The binder, a nanobody, covers one face of its target, a ubiquitin-like protein from a bilaterian animal. That face is made of β-strands and the loops beside them, with greasy side chains set among polar and charged ones.

Target sequence: MSSSVPADMINLRLILVSGKTKEFLYSPNDSAADIAKHVYDNWPMDWEEEQVSSPNILRLIYQGRFLHGNVTLGALKLPLGKTTVMHLVARETLPEPNSQGQRNREKTGESNCCVIL

Starting nanobody: QVQLQESGGGLVQPGGSLRLSCAASGSISSLYGVGWYRQPPGKQREWVATIYRSGVLNYADSVKGRFAISRDNAKNTVYLQMNDLKPEDTAVYYCNALSDYELSWGQGTQVTVSS

Predicted complex (target, then binder):
Amino acid sequence: MSSSVPADMINLRLILVSGKTKEFLYSPNDSAADIAKHVYDNWPMDWEEEQVSSPNILRLIYQGRFLHGNVTLGALKLPLGKTTVMHLVARETLPEPNSQGQRNREKTGESNCCVIL
Amino acid sequence: QVQLQESGGGLVQPGGSLRLSCAASGSISSLYGVGWYRQPPGKQREWVATIYRSGVLNYADSVKGRFAISRDNAKNTVYLQMNDLKPEDTAVYYCNALSDYELSWGQGTQVTVSS
């Protein structure tokens, strides 16, 4: 076993709610939305039972919270050359309230984050 | 929305064991997954382990072989058995649940590993 992560890339280990995992390489400039689209377009064969109808319903969870689609891996300060675990889930809507326990802006102004028009 | 309450934290010597519990306000069999996270002093929160609705388990590399996650659907409770504890395991431990529409968090339980 000698897989190494390129020093300028981030290896994401993505885990589905079924518990299946797959690793993908991304750059710090890739956003959560870019990653969702890439995973959709390169859907692993052994994830057939979890196939989704559109990349737009895929969301990443990091550190127990959903990532906004425009957040890049570099903005999260993920370590280059290393593996980071995230969950990948399929939802048609992003749960607004974030934080729950903290719904400090469920309806005002967040036109960008989970507008899912 | 499910409410979660952690318990079982405490002070323990290196090499010791603790079992954390995460009690849910509703059926955990309907949740897509229940996981444990921890926040060490002065550091960012990090993922520890998750049990999924299917029964599959996943662990962070730093705890594999020492921690075991399990659940009891009849009691609506998820457990984290922590063995061979080290000072680096000192943290507030939170449980977290994924349902159809949102993530829910508990309030946390402190684990301190110190001689």
């Amino acid at each position: 076993m000698s897989s190494s992560v390129p020093a300028d890339m981030i290896n994401l280990r993505l885990i589905l709610v079924s518990g299946k995992t797959k690793e993908f390489l991304y750059s710090p400039n890739d956003s959560a939305a870019d990653i969702a689209k890439h995973v959709y377009d390169n859907w692993p064969m052994d994830w057939e039972e979890e196939q989704v109808s559109s990349p737009n319903i895929l969301r990443l969870i990091y550190q127990g919270r959903f990532l906004h689609g425009n957040v890049t891996l570099g903005a999260l300060k993920l370590p280059l050359g290393k593996t980071t675990v995230m969950h990948l889930v399929a939802r048609e809507t992003l749960p607004e309230p974030n934080s729950q326990g903290q719904r400090n802006r469920e309806k005002t102004g967040e036109s960008n984050c989970c507008v899912i028009l | 929305q499910v409410q979660l309450q952690e318990s079982g934290g405490g002070l323990v010597q290196p090499g010791g064991s603790l079992r954390l519990s995460c009690a849910a306000s509703g059926s955990i069999s309907s949740l897509y997954g229940v996981g444990w996270y921890r926040q060490p002093p002065g550091k960012q929160r990090e993922w520890v382990a998750t049990i999924y609705r299917s029964g599959v388990l996943n662990y962070a590399d730093s705890v594999k072989g020492r921690f075991a996650i399990s659940r009891d659907n009849a009691k609506n409770t998820v457990y984290l058995q922590m063995n061979d504890l080290k000072p680096e395991d000192t943290a507030v431990y939170y449980c977290n649940a994924l349902s159809d529409y949102e993530l829910s968090w508990g309030q946390g339980t402190q684990v301190t590993v110190s001689s």

Residues are numbered sequentially along each chain, not by an antibody scheme. Every structure and effect here comes from computation, not measurement. All substitutions are in the binder, and each mutant is built on the running best, initially the starting nanobody.

## Mutant 1: Y101T

Y101T leaves predicted binding on par with that of the running best. In CDR3, the tyrosine only grazes target T93. With threonine the pose shifts, and the residue's backbone hydrogen-bonds to target R91. The ring seems to contribute little in this design, but its removal brings no advantage and is not kept.

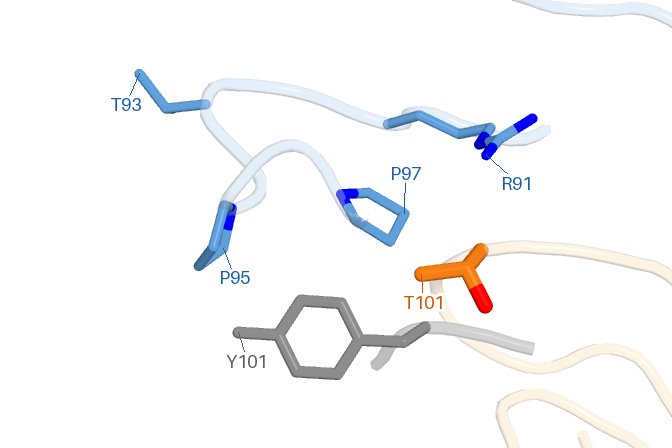
Y101T near target R91 and T93, with the old side chain gray, the new one orange and target residues blue. Throughout, dashed lines are the polar contacts of just the one model drawn; some don't hold up in repeat predictions, and the text doesn't count them.

## Mutant 2: L98T and Y101T

The L98T, Y101T variant loses predicted affinity. CDR3 residue L98 normally rests against target I61, but this mutant has no reliable placement. Because Y101T alone is neutral, suspicion falls on replacing a greasy leucine with a smaller, more polar threonine.

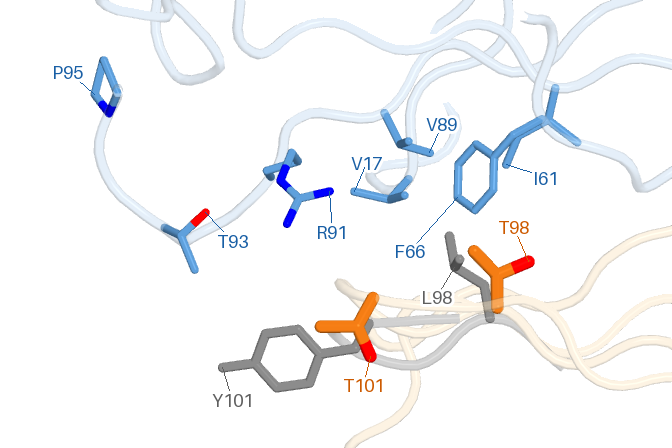
L98T and Y101T, with target I61, R91 and T93.

## Mutant 3: Y52R and L98E

The computed affinity conferred by Y52R with L98E falls far below that of the running best, and no dependable complex emerges. In CDR2, Y52 lies across target I15, V17, G19 and H87, and hydrogen-bonds to H87. Both substitutions put charge against largely nonpolar surface, so either could be responsible.

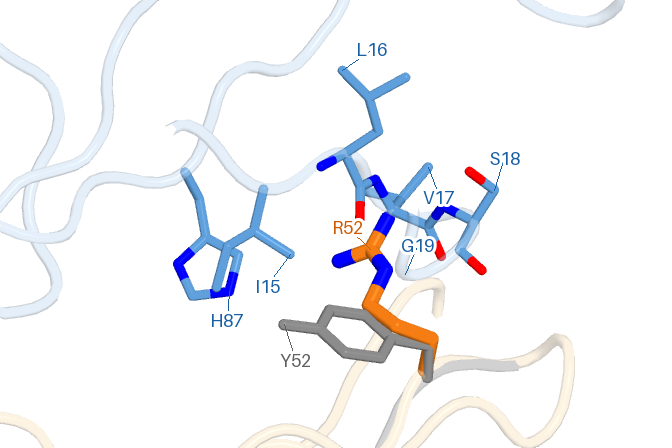
Y52R laid onto the earlier pose, near target I15, V17 and H87.

## Mutant 4: T50V and L98T

With T50V and L98T, predicted binding is much weaker, and the pose is uncertain. CDR2 residue T50 only brushes target H87, and valine keeps its shape while removing its hydroxyl. L98T again shortens the side chain facing target I61, but the two effects cannot be separated.

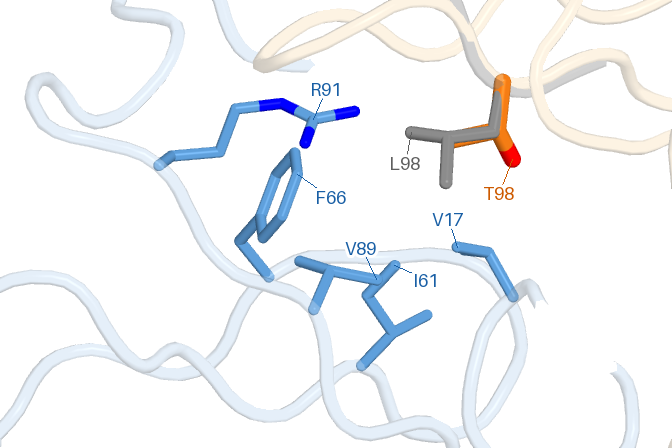
L98T laid onto the earlier pose, near target V17, I61 and V89.

## Mutant 5: Y52K

The Y52K variant loses a great deal of predicted affinity and finds no trustworthy pose. This mutant isolates the tyrosine. A flexible, charged lysine probably cannot replace a flat ring that covers target I15 and V17 while hydrogen-bonding to H87.

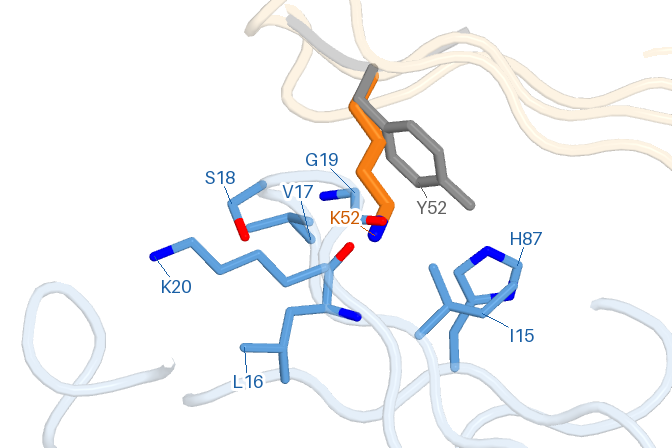
Y52K laid onto the earlier pose, near target I15, V17 and H87.

## Mutant 6: N58D

The affinity expected from N58D trails that of the running best by a wide margin, with no reliable pose. In CDR2, N58 touches target I15. Aspartate is nearly the same shape, which points to chemistry: it puts negative charge beside a hydrophobic residue and removes a hydrogen-bond donor.

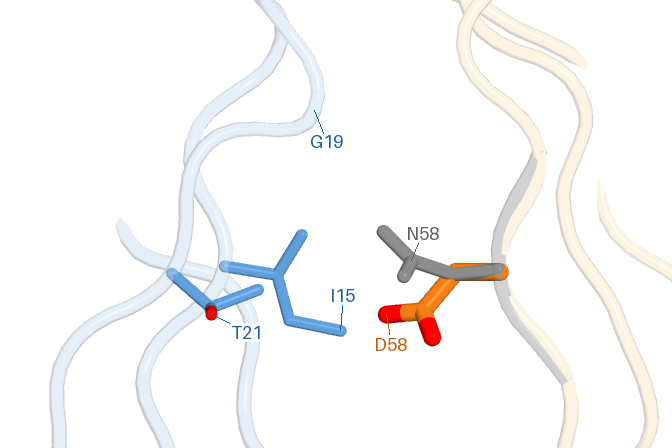
N58D laid onto the earlier pose, near target I15, G19 and T21.

## Mutant 7: L103Y

For L103Y, modelled binding matches that of the running best. The CDR3 leucine nestles against target I61, R65 and F66, whereas the tyrosine, in a shifted pose, just reaches target N98. The contacts do not explain why losing that packing costs nothing overall. Leucine stays.

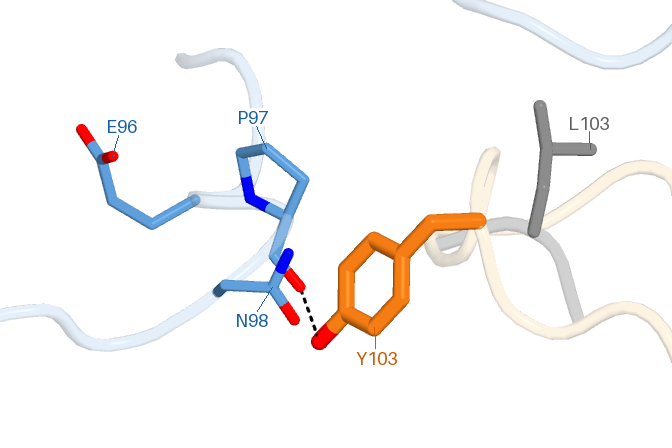
L103Y near target E96, P97 and N98, with the old binder laid onto the new pose.

## Mutant 8: N58W

The N58W variant suffers a large drop in predicted affinity and cannot be placed with confidence. Target I15 might seem to invite a larger hydrophobic partner than asparagine, but a rigid double ring may simply not fit there.

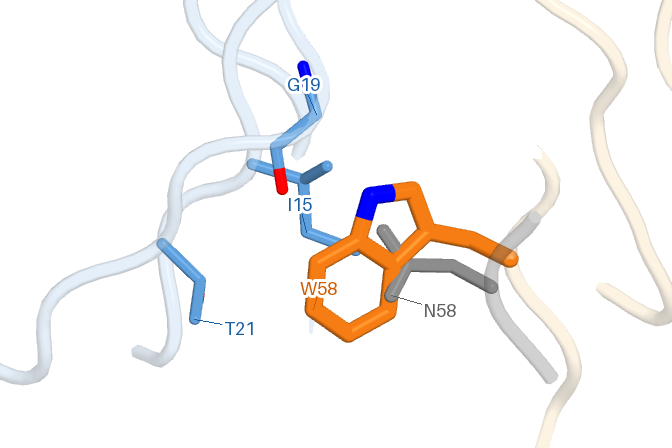
N58W beside target I15, G19 and T21.

## Mutant 9: L98D

The computed affinity with L98D lies far below that of the running best, and no clear binding mode remains. A carboxylate in place of leucine would have to shed water beside target I61 for little return. This agrees with the losses in the pairs containing L98T or L98E.

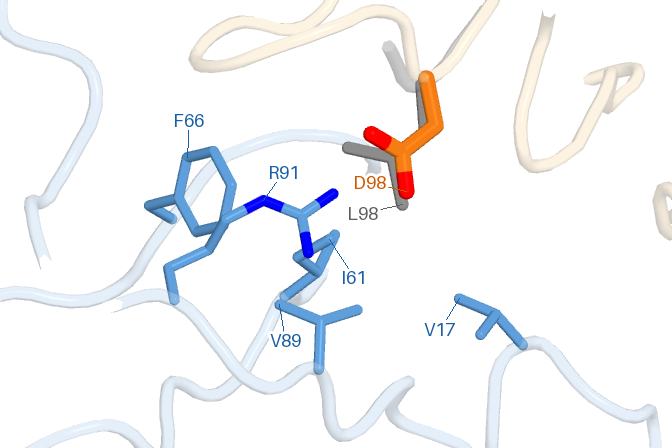
L98D laid onto the earlier pose, near target V17, I61 and V89.

## Mutant 10: S54N and N58R

With S54N and N58R, predicted binding is stronger than that of the running best. In CDR2, S54 merely skims target S18, while N54 presses against it and hydrogen-bonds to its backbone. R58 retains the contact with target I15, adds T21 and hydrogen-bonds to the backbone of G19. Elsewhere, binder Y101 meets target P95, and binder W105 bonds to the backbone of target G64.

Arginine plausibly suits this spot because its long stem can lie on nonpolar surface while its tip donates hydrogen bonds. Neither substitution can take sole credit, and both enter the running best.

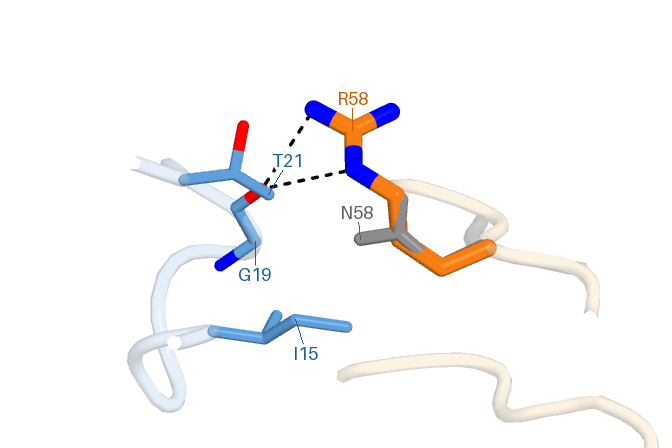
N58R beside target I15, G19 and T21.

## Mutant 11: L98I

The L98I variant keeps its predicted affinity. Isoleucine touches target V17 instead of I61. Binder D100 gains a backbone hydrogen bond to target R91, while binder R45 loses its bond to target Q63 and Y101 leaves target P95. A similarly sized hydrophobic residue appears acceptable here, but leucine is retained.

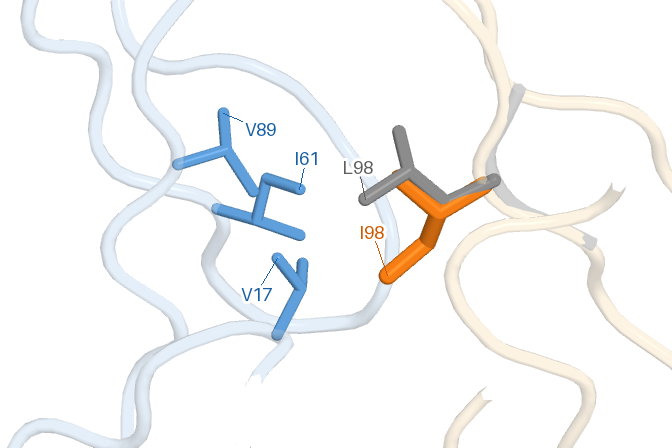
L98I near target V17, I61 and V89, with the old binder laid onto the new pose.

## Mutant 12: R58F and L103H

The affinity predicted for R58F with L103H trails far behind that of the running best, and the pose is unresolved. Phenylalanine cannot make arginine's hydrogen bond to target G19, and histidine brings polarity to target I61 and F66. Either change may contribute.

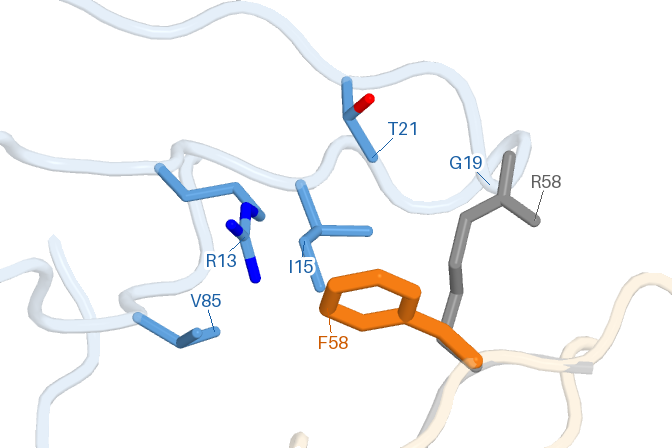
R58F laid onto the earlier pose, near target I15, G19 and T21.

## Mutant 13: Y32S and T50L

With Y32S and T50L, modelled binding is much weaker, with no credible placement. Serine removes the CDR1 ring that leans on target V17, while leucine adds bulk near target H87. Lost packing and crowding are both possible causes.

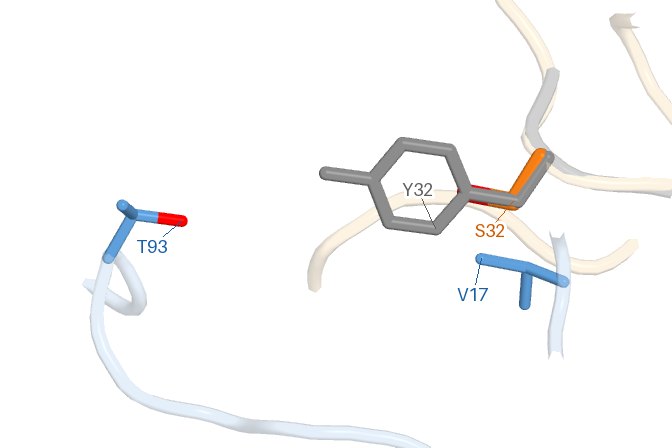
Y32S laid onto the earlier pose, near target V17 and T93.

## Mutant 14: Y101W

The Y101W variant gains predicted affinity and becomes the running best. The tyrosine at this stage sits against target L94 and P95, whereas tryptophan lies against target R59 and R91. Broad aromatic rings pair well with arginine side chains, which may explain why enlarging this residue helps when shrinking it to threonine does not.

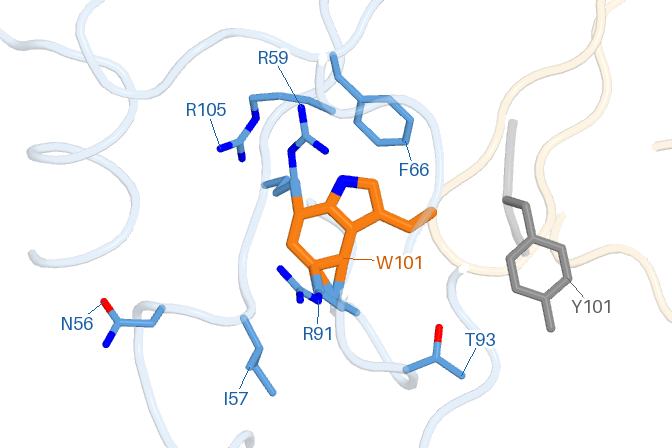
Y101W among target residues including R59, F66 and R91.

## Mutant 15: G33M

The computed affinity conferred by G33M far exceeds that of the running best, and the substitution is carried forward. This CDR1 glycine has no consistent contact, but methionine reaches target H87, probably filling empty space with its flexible, nonpolar chain. Binder W101 also picks up target L94, while binder L98 loses touch with target I61.

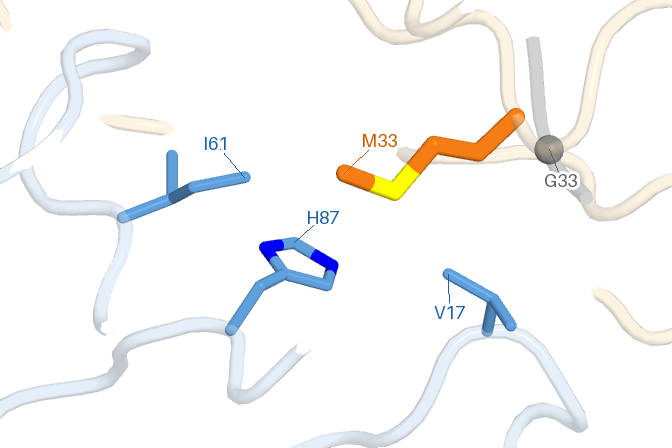
G33M near target V17, I61 and H87.

## Mutant 16: R58M

For R58M, predicted binding is far weaker, and the nanobody has no dependable pose. Methionine is long and flexible like arginine, but lacks its charge and cannot donate the hydrogen bond to target G19. Covering target I15 is apparently not enough. The two residues that work here, asparagine and arginine, both have slender shapes or small polar ends that donate hydrogen bonds.

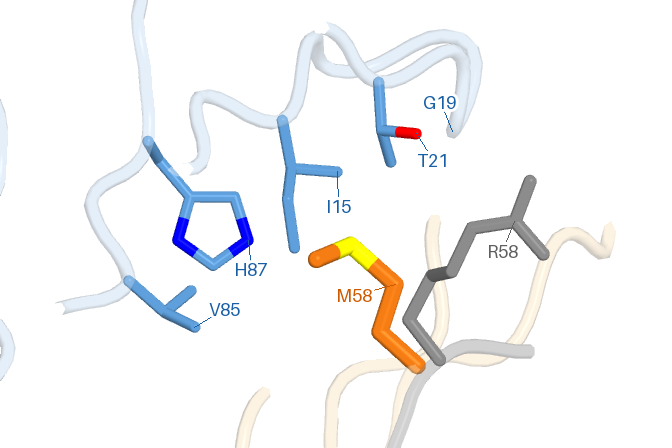
R58M laid onto the earlier pose, near target I15, G19 and T21.

## Mutant 17: D100N

The D100N variant holds its predicted affinity. The CDR3 aspartate only brushes target L94 and P95, and asparagine makes no consistent contact. Binder Y32 and L98 lose their contacts with target V17 and V89, respectively, without apparent cost. The charge seems unimportant, and the substitution is not adopted.

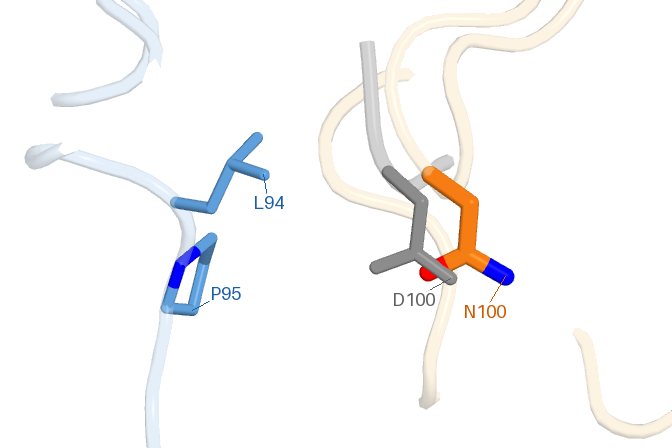
D100N near target L94 and P95.

## What the predictions favor

The best design overall is mutant 15, carrying G33M, S54N, N58R and Y101W. It has a confidently modelled interface and is predicted to bind far better than the starting nanobody.

Final sequence: QVQLQESGGGLVQPGGSLRLSCAASGSISSLYMVGWYRQPPGKQREWVATIYRNGVLRYADSVKGRFAISRDNAKNTVYLQMNDLKPEDTAVYYCNALSDWELSWGQGTQVTVSS

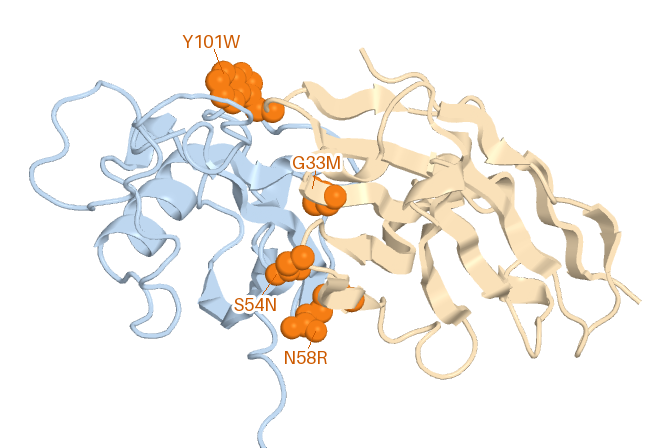
The final complex, with the target pale blue, the binder pale orange and the side chains that differ from the start as orange spheres.

The predictions favor covering the target's I15, V17 and H87 patch with aromatic and nonpolar side chains: tyrosine at binder position 52 and methionine at 33, supported by Y32 and W47. Beside that patch, they favor hydrogen-bond donors for the exposed backbone of target S18 and G19, supplied by N54 and R58. In CDR3, they favor leucine or isoleucine at 98 and tryptophan at 101, against target R91. Positions 100 and 103 each tolerate at least one alternative.

The framework also contributes, although it goes untested. Binder Y37, R45 and W105 meet the target's Q63–G64 turn, and binder D61 forms a salt bridge with target R13.

The changes to avoid are a positive charge in place of Y52, acidic or small polar residues at 98, and acidic, aromatic or purely hydrophobic residues at 58.